Mutating a nanobody against a HIT domain-containing protein

The target is a HIT domain-containing protein from an Actinomycetes bacterium, and the binder is a nanobody (VHH) of 125 residues. All structures and binding outcomes described here are computational predictions, not experimental measurements.

Target sequence: MPSEPEDCLFCGLVADGDHVASADGFVAIRDINPLSDTHLLVLPERHVDTFKDIDAFPDEEAGRMLRFVAETARAVGLEDYRVLVNVGAGAGQTIFHLHWHVLGGRVDAGRVATALADVKG

Starting nanobody sequence: DVQLVESGGGLVQPGGSLRLSCAASGRTSSIYFMGWFRQAPGKAREFVVAITKTGFILDAVSLEGRFTISRDNAKNTVYLQINSLRPEDTAVYYCASSTSGDFINLRGSKPYDYWGQGTLVTVSS

Backbone model:
Amino acid sequence: MPSEPEDCLFCGLVADGDHVASADGFVAIRDINPLSDTHLLVLPERHVDTFKDIDAFPDEEAGRMLRFVAETARAVGLEDYRVLVNVGAGAGQTIFHLHWHVLGGRVDAGRVATALADVKG
Amino acid sequence: DVQLVESGGGLVQPGGSLRLSCAASGRTSSIYFMGWFRQAPGKAREFVVAITKTGFILDAVSLEGRFTISRDNAKNTVYLQINSLRPEDTAVYYCASSTSGDFINLRGSKPYDYWGQGTLVTVSS
């Protein structure tokens, strides 16, 4: 039986956090530093470090993950929204447990600009 | 048409637990999601929790995980387990359902087209 890394913040929130939404194998939580009016983090209960490791998910589970992202956005009332995933530290990933950002409503332009500053091409 | 009947309400002491049931009848194969709302005296009706056909659950985070929804598809019944009851949980609890799969914002009452008559939960010593 695989074990969760002992010091993963998101594994802890899967176990004990306040979940906005859930389904078998997945949870959604609020980002504590929101970039927009609505900022949710959608993540699998299974610990997988990054999107680079997506092949760790069976096709059916990966499909359910994508549908859960869309369902969460709709259920909380987002008509238009942005879905993104940061892949690797160089792209701004700071917690290495795969998670999707769901951003809706007005975007804090200053916070988005700051978040993108280190993605210099 | 769909008919919803709640049961399981009653008087309970603070710290106690209660399990509410909502049985659906009629055209139940057309139900896409069901949920629970509550209305305390003098207050607006508020969302508690919802569950879809596929098991997607949306929670009112302010309830601190004390409310757990489950479903028995064979009986067309949803349950609301309420634990660690507080006096502020005193309310009429309503079951609601929707026959439309085209929904936005399950926390609002607008997506729900059928409602039960409610069951009273009173938390007092």
């Amino acid at each position: 039986m695989p074990s969760e890394p002992e010091d993963c913040l998101f594994c802890g929130l899967v176990a004990d956090g306040d979940h906005v939404a859930s389904a078998d194998g997945f949870v959604a939580i609020r980002d504590i530093n929101p970039l927009s009016d609505t900022h949710l983090l959608v993540l699998p209960e299974r610990h997988v470090d990054t999107f680079k490791d997506i092949d760790a998910f069976p096709d059916e589970e990966a499909g359910r993950m994508l549908r859960f992202v869309a369902e969460t956005a709709r259920a909380v009332g987002l008509e238009d929204y942005r879905v993104l995933v940061n892949v690797g530290a160089g792209a701004g990933q700071t917690i290495f447990h795969l998670h999707w950002h769901v951003l809706g409503g007005r975007v804090d332009a200053g916070r988005v600009a700051t978040a993108l500053a280190d993605v210099k091409g | 048409d769909v008919q919803l009947v709640e049961s399981g309400g009653g008087l309970v002491q603070p710290g106690g637990s209660l399990r509410l049931s909502c049985a659906a009848s009629g055209r139940t194969s057309s139900i896409y999601f069901m949920g629970w709302f509550r209305q305390a005296p003098g207050k607006a009706r508020e969302f508690v929790v919802a569950i879809t056909k596929t098991g997607f659950i949306l929670d009112a985070v302010s309830l601190e995980g004390r409310f757990t929804i489950s479903r028995d598809n064979a009986k067309n019944t949803v349950y609301l387990q309420i634990n660690s009851l507080r006096p502020e949980d005193t309310a009429v609890y309503y079951c609601a359902s929707s026959t439309s799969g085209d929904f936005i914002n399950l926390r609002g009452s607008k997506p729900y087209d059928y409602w039960g008559q409610g069951t009273l939960v009173t938390v007092s010593s």

Residues are numbered sequentially along each chain, not by an antibody numbering scheme. The site on the target combines a strand running from V20 to A23, the nearby strand residue R30, and a helix that presents F68, E71, T72, R74, A75 and V76 before giving way to a loop at G77, L78 and E79.

In the starting complex, the nanobody's CDR2 runs alongside the strand, with I57 and D59 making backbone hydrogen bonds to target S22 and V20. Binder F56 and L58 bridge the strand and helix, and framework residue V61 rests on target V20. In CDR3, F103 lies against target R74, while N105 and L106 bond to the backbone of target R74 and A75. Each mutant is made from, and compared with, the best design so far, called the incumbent.

1. With R107Y, affinity for the target is predicted to increase. The original CDR3 arginine sits close to target R30, placing two positive charges near each other. Tyrosine is neutral, and its ring settles against target V76 at the end of the helix. Relief of the repulsion and the new hydrophobic contact may both contribute. This mutant becomes the incumbent.

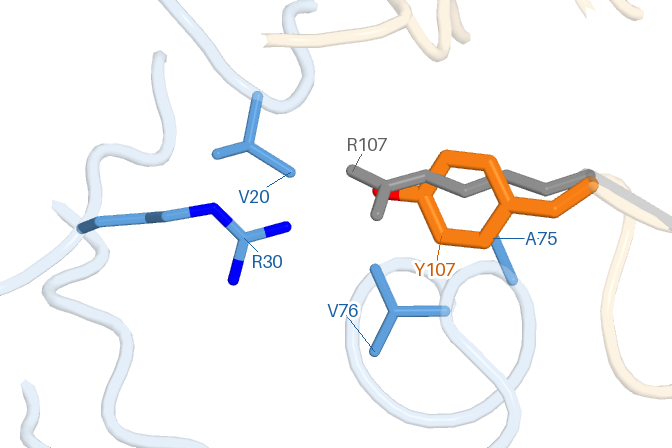
R107Y is shown with target V20, R30, A75 and V76, with the old side chain in gray, the new one in orange and the target's residues in blue. Throughout, dashed lines are the polar contacts of just the one model drawn; a bond that most other predictions lack is treated as absent in the text.

2. Predicted binding under I104F+P111T is improved. Both positions belong to CDR3. Binder I104 only grazes target R74, G77 and E79, whereas phenylalanine lies firmly against these and reaches L78. A broad, flat ring plausibly suits the surface where the helix turns into a loop, since glycine leaves the backbone exposed. Position 111 has no steady target contact as either proline or threonine. The contacts point to F104, but an effect of T111 on loop shape cannot be excluded. Both mutations are carried forward.

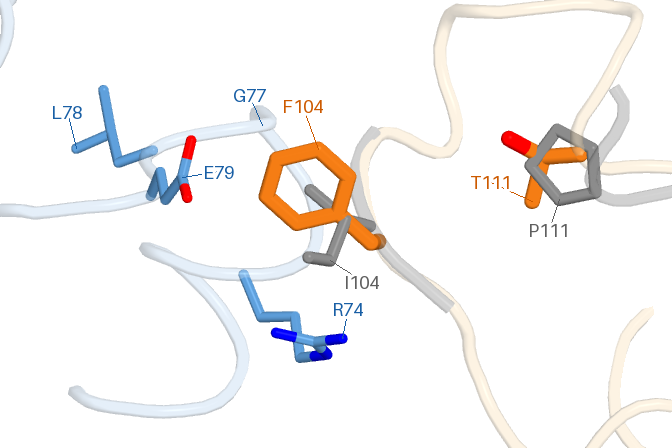
I104F+P111T is shown with target R74, G77, L78 and E79.

3. Next to the incumbent, the Y32N+F103K mutant is predicted to bind far better. Position 32, in CDR1, makes no lasting contact with the target before or after. In CDR3, F103 has been resting on target E71 and A75, and the lysine that replaces it only brushes E71, R74 and A75. Binder F104 loses its contact with target L78, but binder N105 gains a backbone hydrogen bond to target A75. A flexible lysine may let the loop seat more closely than a rigid ring does, and its charge may suit nearby E71, although no salt bridge between them appears. The gain cannot be divided between the two mutations, and both enter the new incumbent.

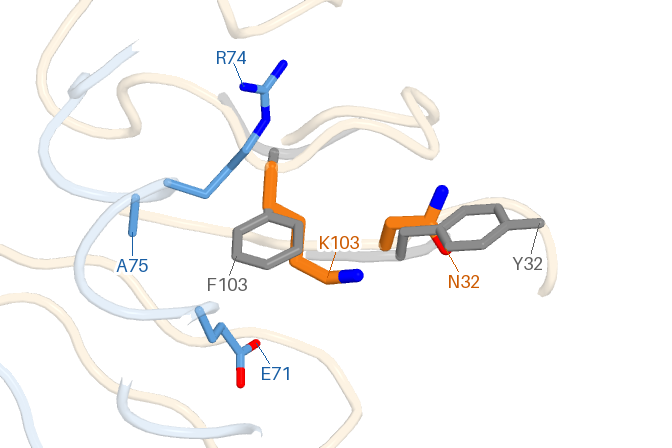
Y32N+F103K is shown with target E71, R74 and A75.

4. According to the prediction, the K103Y mutant binds far worse than the incumbent. Locally the tyrosine looks attractive, since it leans on target E71 and hydrogen bonds to it, where lysine makes only glancing contact. However, binder N105 loses its backbone bond to target A75. The likely lesson is that a side chain can improve its own contacts while disturbing the fit of the loop that carries it. K103 stays.

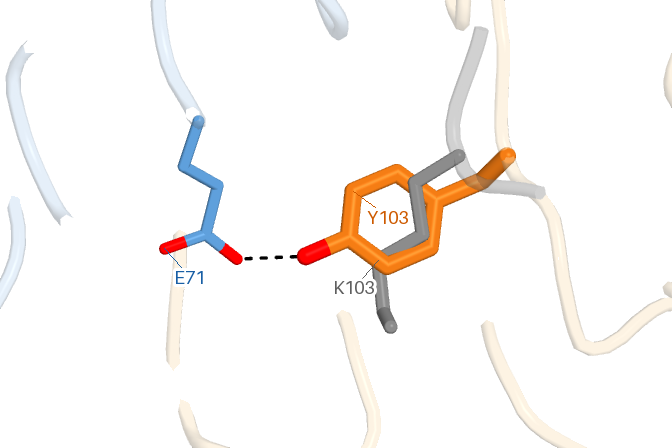
K103Y is shown with target E71.

5. Relative to the incumbent, D59S+N105Y makes the predicted interaction far weaker. Binder D59 in CDR2 normally bonds to the backbone of target V20, while N105 in CDR3 bonds to the backbone of R74 and A75 and sits against G77. The mutant cannot be placed reliably on the target, so there are no new contacts to interpret. Backbone bonds depend on local conformation, which either substitution could upset. Neither can be blamed alone, and neither is kept.

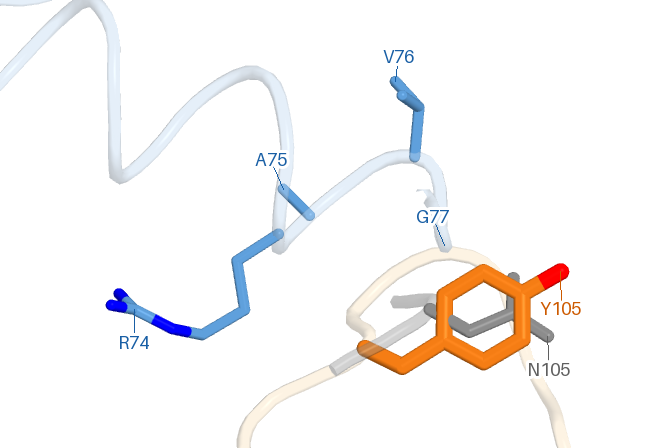
N105Y is shown with target R74, A75, V76 and G77.

6. K103Y+G108D is expected to make the binder hold the target far less tightly. This time Y103 merely skims target E71, R74 and A75, much as lysine does, and the bond from binder N105 to target A75 again disappears. Position 108, also in CDR3, stays clear of the target with either residue. Replacing glycine can restrict a loop, but K103Y alone already carries a large predicted penalty, so little can be inferred about G108D. The incumbent stands.

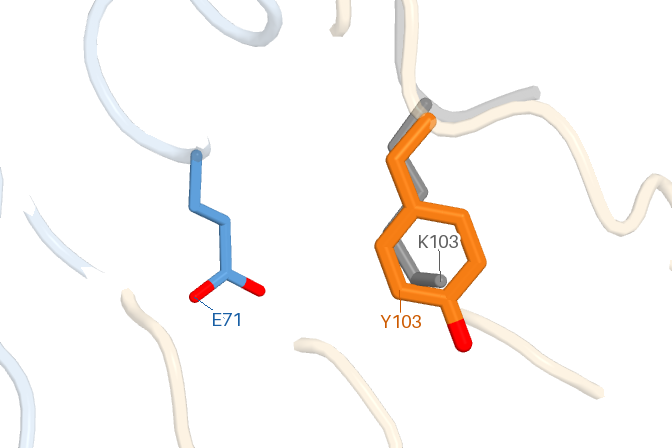
K103Y is shown with target E71.

7. With L106V, affinity is predicted to fall sharply. In the incumbent, this CDR3 leucine both covers target A75 and hydrogen bonds to its backbone. The valine mutant yields no dependable model of the complex. Valine is still hydrophobic, but it is shorter and branches next to the backbone, so it may fail to reach the small alanine or may distort the loop. Even a conservative substitution can be costly at a closely fitted position. L106 is retained.

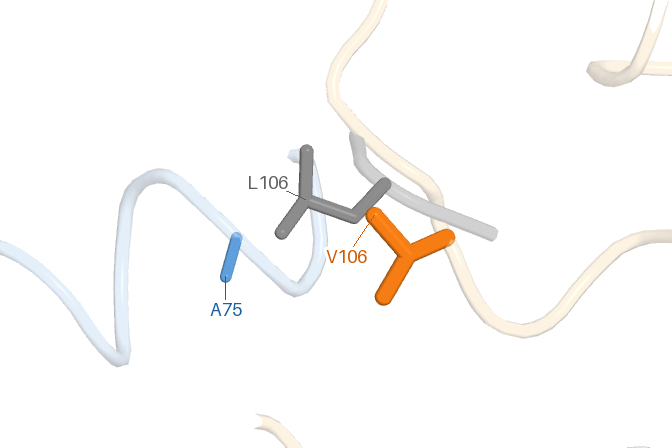
L106V is shown with target A75.

8. Modelled binding under T99D+K103Y is severely impaired. Position 99 in CDR3 does not engage the target as threonine or aspartate. Y103 presses against target E71 more closely than lysine does, and once more binder N105 lets go of target A75. That loss accompanies K103Y alone and with either partner, which suggests that the tyrosine is responsible. The separate effect of T99D is unknown, and the pair is discarded.

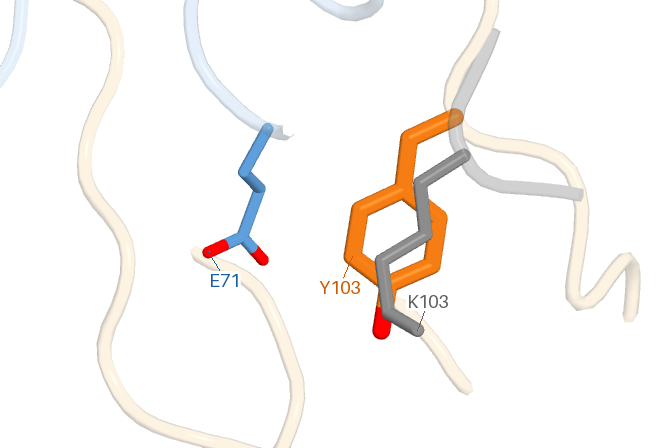
K103Y is shown with target E71.

9. Next to the incumbent, the M34T+F104Y mutant is computed to bind far worse. Position 34 in CDR1 has no regular target contact in either form. Binder F104 lies across target R74, G77 and E79, but tyrosine makes only light contact with R74 and L78. The incumbent's salt bridge from binder D102 to target R74 is lost, as is the bond from N105 to target A75. The added hydroxyl may displace the ring. However, position 34 usually points into a nanobody's core, so M34T could also act through the fold. Neither mutation is adopted.

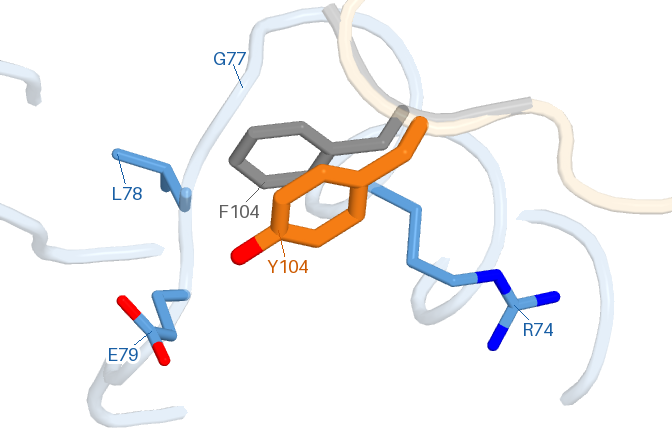
F104Y is shown with target R74, G77, L78 and E79.

10. According to the prediction, the F56M+D102S mutant binds far worse than the incumbent. In CDR2, F56 spans target A21, F68, E71, T72 and A75, whereas the narrower methionine keeps only F68 and E71. In CDR3, serine scarcely reaches target R74 and has no charge with which to replace the aspartate's salt bridge. Binder T54 gains a hydrogen bond to target E71, but N105 loses its bond to A75. Both mutations remove plausible sources of binding energy, and their shares cannot be separated. The incumbent is unchanged.

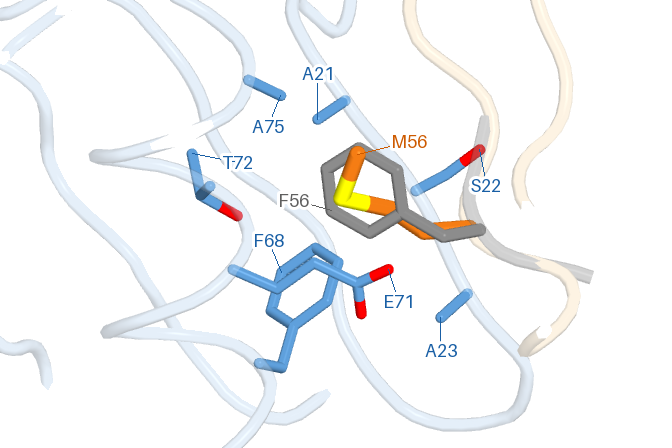
F56M is shown with target A21, S22, A23, F68, E71, T72 and A75.

11. Relative to the incumbent, F33Y leaves the predicted interaction about as strong as before. This CDR1 position has no steady contact with the target as phenylalanine or tyrosine, so the extra hydroxyl presumably has little to gain or disturb. With no clear advantage to the change, F33 remains.

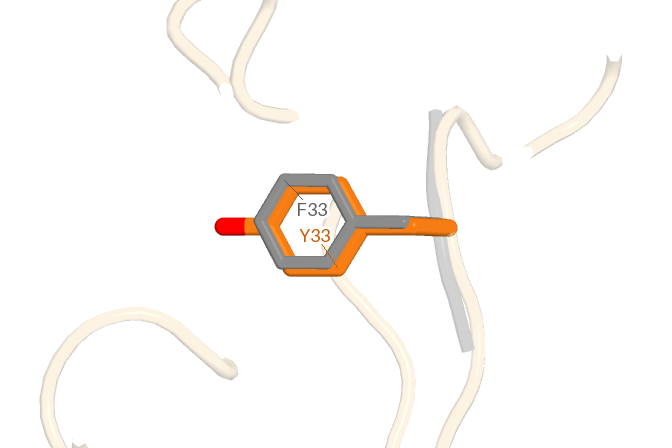
F33Y is shown with no target residue close enough to be drawn.

12. F104Q is expected to loosen the binder's grip on the target greatly. Glutamine gives up the ring's contact with target R74, G77 and E79 and only grazes R74 and A75. Binder K103 now leans on target R74, but the D102 salt bridge and the N105 backbone bonds to R74 and A75 all vanish. Taken with the isoleucine and tyrosine mutants, this suggests that a flat, nonpolar ring at position 104 helps hold its CDR3 neighbours against the helix. F104 is kept.

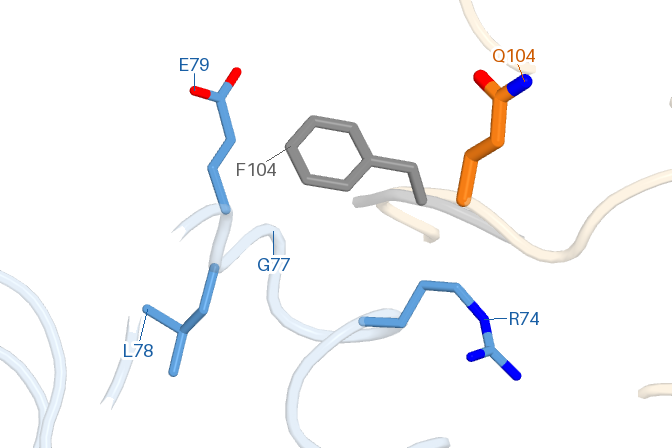
F104Q is shown with target R74, G77, L78 and E79.

13. With F56Y, affinity is predicted to drop steeply. No trustworthy placement on the target emerges, so any explanation rests on the incumbent, where this CDR2 ring nestles among target A21, F68, E71, T72 and A75. A hydroxyl may be too large for that space, or costly to bury without a partner. Methionine covers less of the same patch, so the site seems to favor the particular shape of phenylalanine. F56 stays.

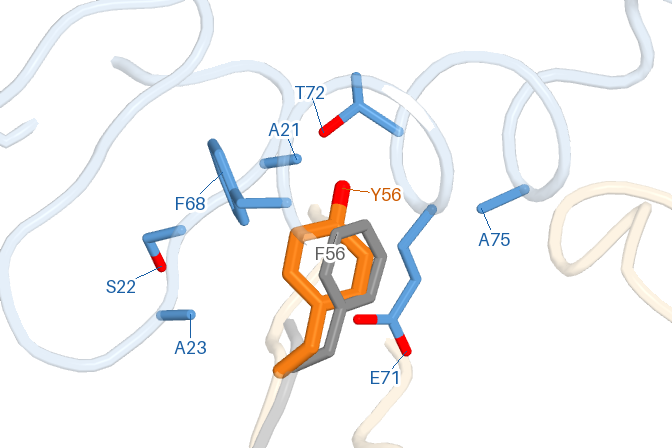
F56Y is laid onto the earlier design's pose and shown with target A21, S22, A23, F68, E71, T72 and A75.

14. Predicted binding under Y107N is impaired. The small, polar asparagine only brushes target A75 and V76, where tyrosine rests squarely on V76, and binder N105 loses its bond to target A75. Asparagine avoids charge repulsion with target R30 just as tyrosine does. The benefit of Y107 therefore probably comes at least partly from the ring itself, and it is retained.

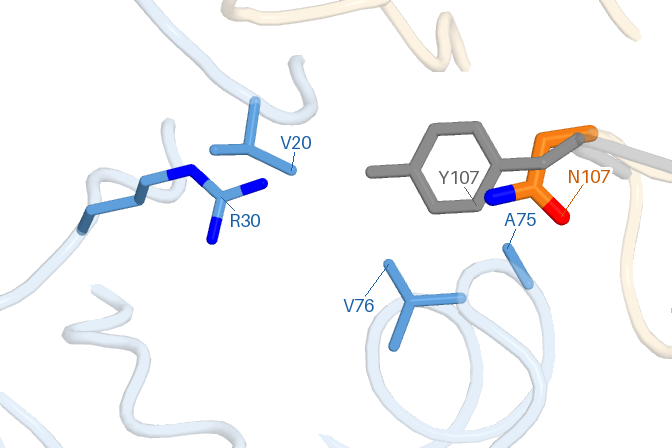
Y107N is shown with target V20, R30, A75 and V76.

15. Next to the incumbent, the D102T mutant is modelled as binding far worse. Neutral threonine cannot form the salt bridge with target R74 and makes no steady target contact. Further along CDR3, F104 comes away from target G77 and N105 loses its bond to A75. This mutation isolates position 102 and agrees with the earlier serine mutant, suggesting that the charge pair helps anchor the loop. D102 remains.

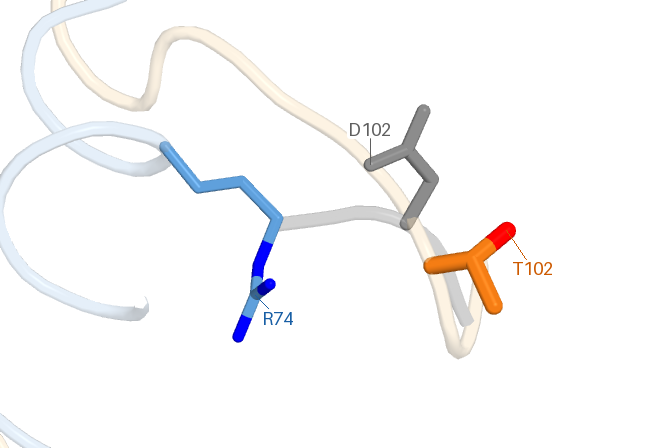
D102T is shown with target R74.

16. According to the prediction, the D59A mutant binds far worse than the incumbent. Alanine preserves the CDR2 backbone bond to target V20, so the local contacts do not explain the result. The losses appear in CDR3, where D102 parts from target R74, F104 from G77, and N105 from the backbone of R74. The aspartate may support the binder's conformation indirectly, which would also fit the outcome of D59S+N105Y. The mutation is dropped.

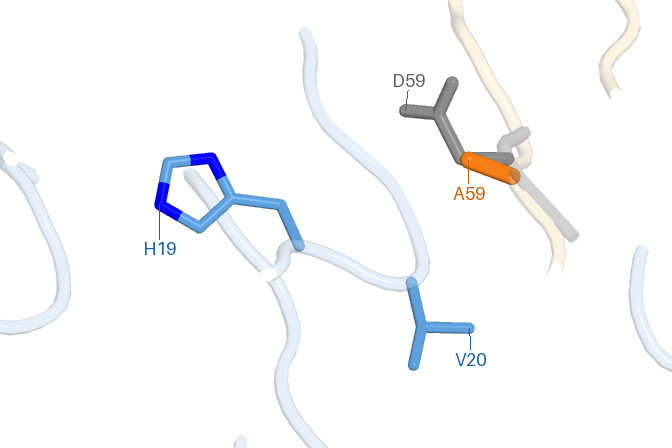
D59A is shown with target H19 and V20.

The best design is the third mutant, which carries Y32N+F103K+I104F+R107Y+P111T. It is predicted to bind far better than the starting nanobody, and its interface is modelled with confidence.

Final nanobody sequence: DVQLVESGGGLVQPGGSLRLSCAASGRTSSINFMGWFRQAPGKAREFVVAITKTGFILDAVSLEGRFTISRDNAKNTVYLQINSLRPEDTAVYYCASSTSGDKFNLYGSKTYDYWGQGTLVTVSS

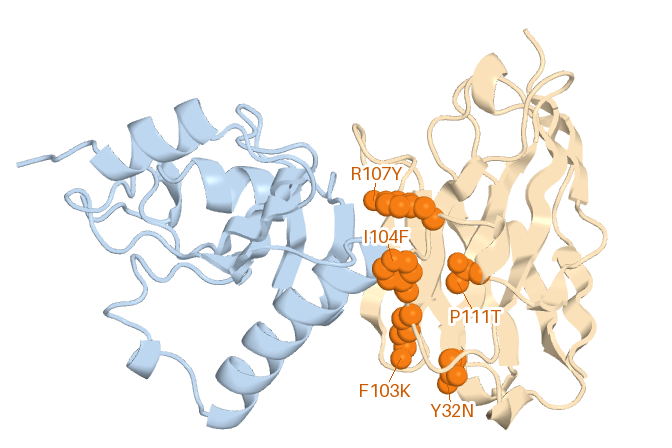
The whole final complex is shown with the target in pale blue, the binder in pale orange and the side chains that differ from the start as orange spheres.

The predictions favor a binder that grips both the target's strand and the end of its helix. In CDR2, I57 and D59 pair with the strand's backbone, L58 covers target V20 and A75, and phenylalanine at 56 fills the patch between strand and helix. In CDR3, they favor an acid at 102 facing target R74, phenylalanine at 104 over R74, G77 and E79, leucine at 106 on A75, and a neutral aromatic at 107 on V76. Lysine is preferred at 103, and N105 supplies backbone bonds to the end of the helix.

They argue against a positive charge near target R30, tyrosine at binder position 103, a hydroxyl on the ring at 56, a polar replacement for F104, a shorter side chain at 106, and removal of either D59 or D102. Above all, they favor keeping CDR3 seated on the helix, since a new side-chain contact does not appear to make up for the loss of those backbone bonds.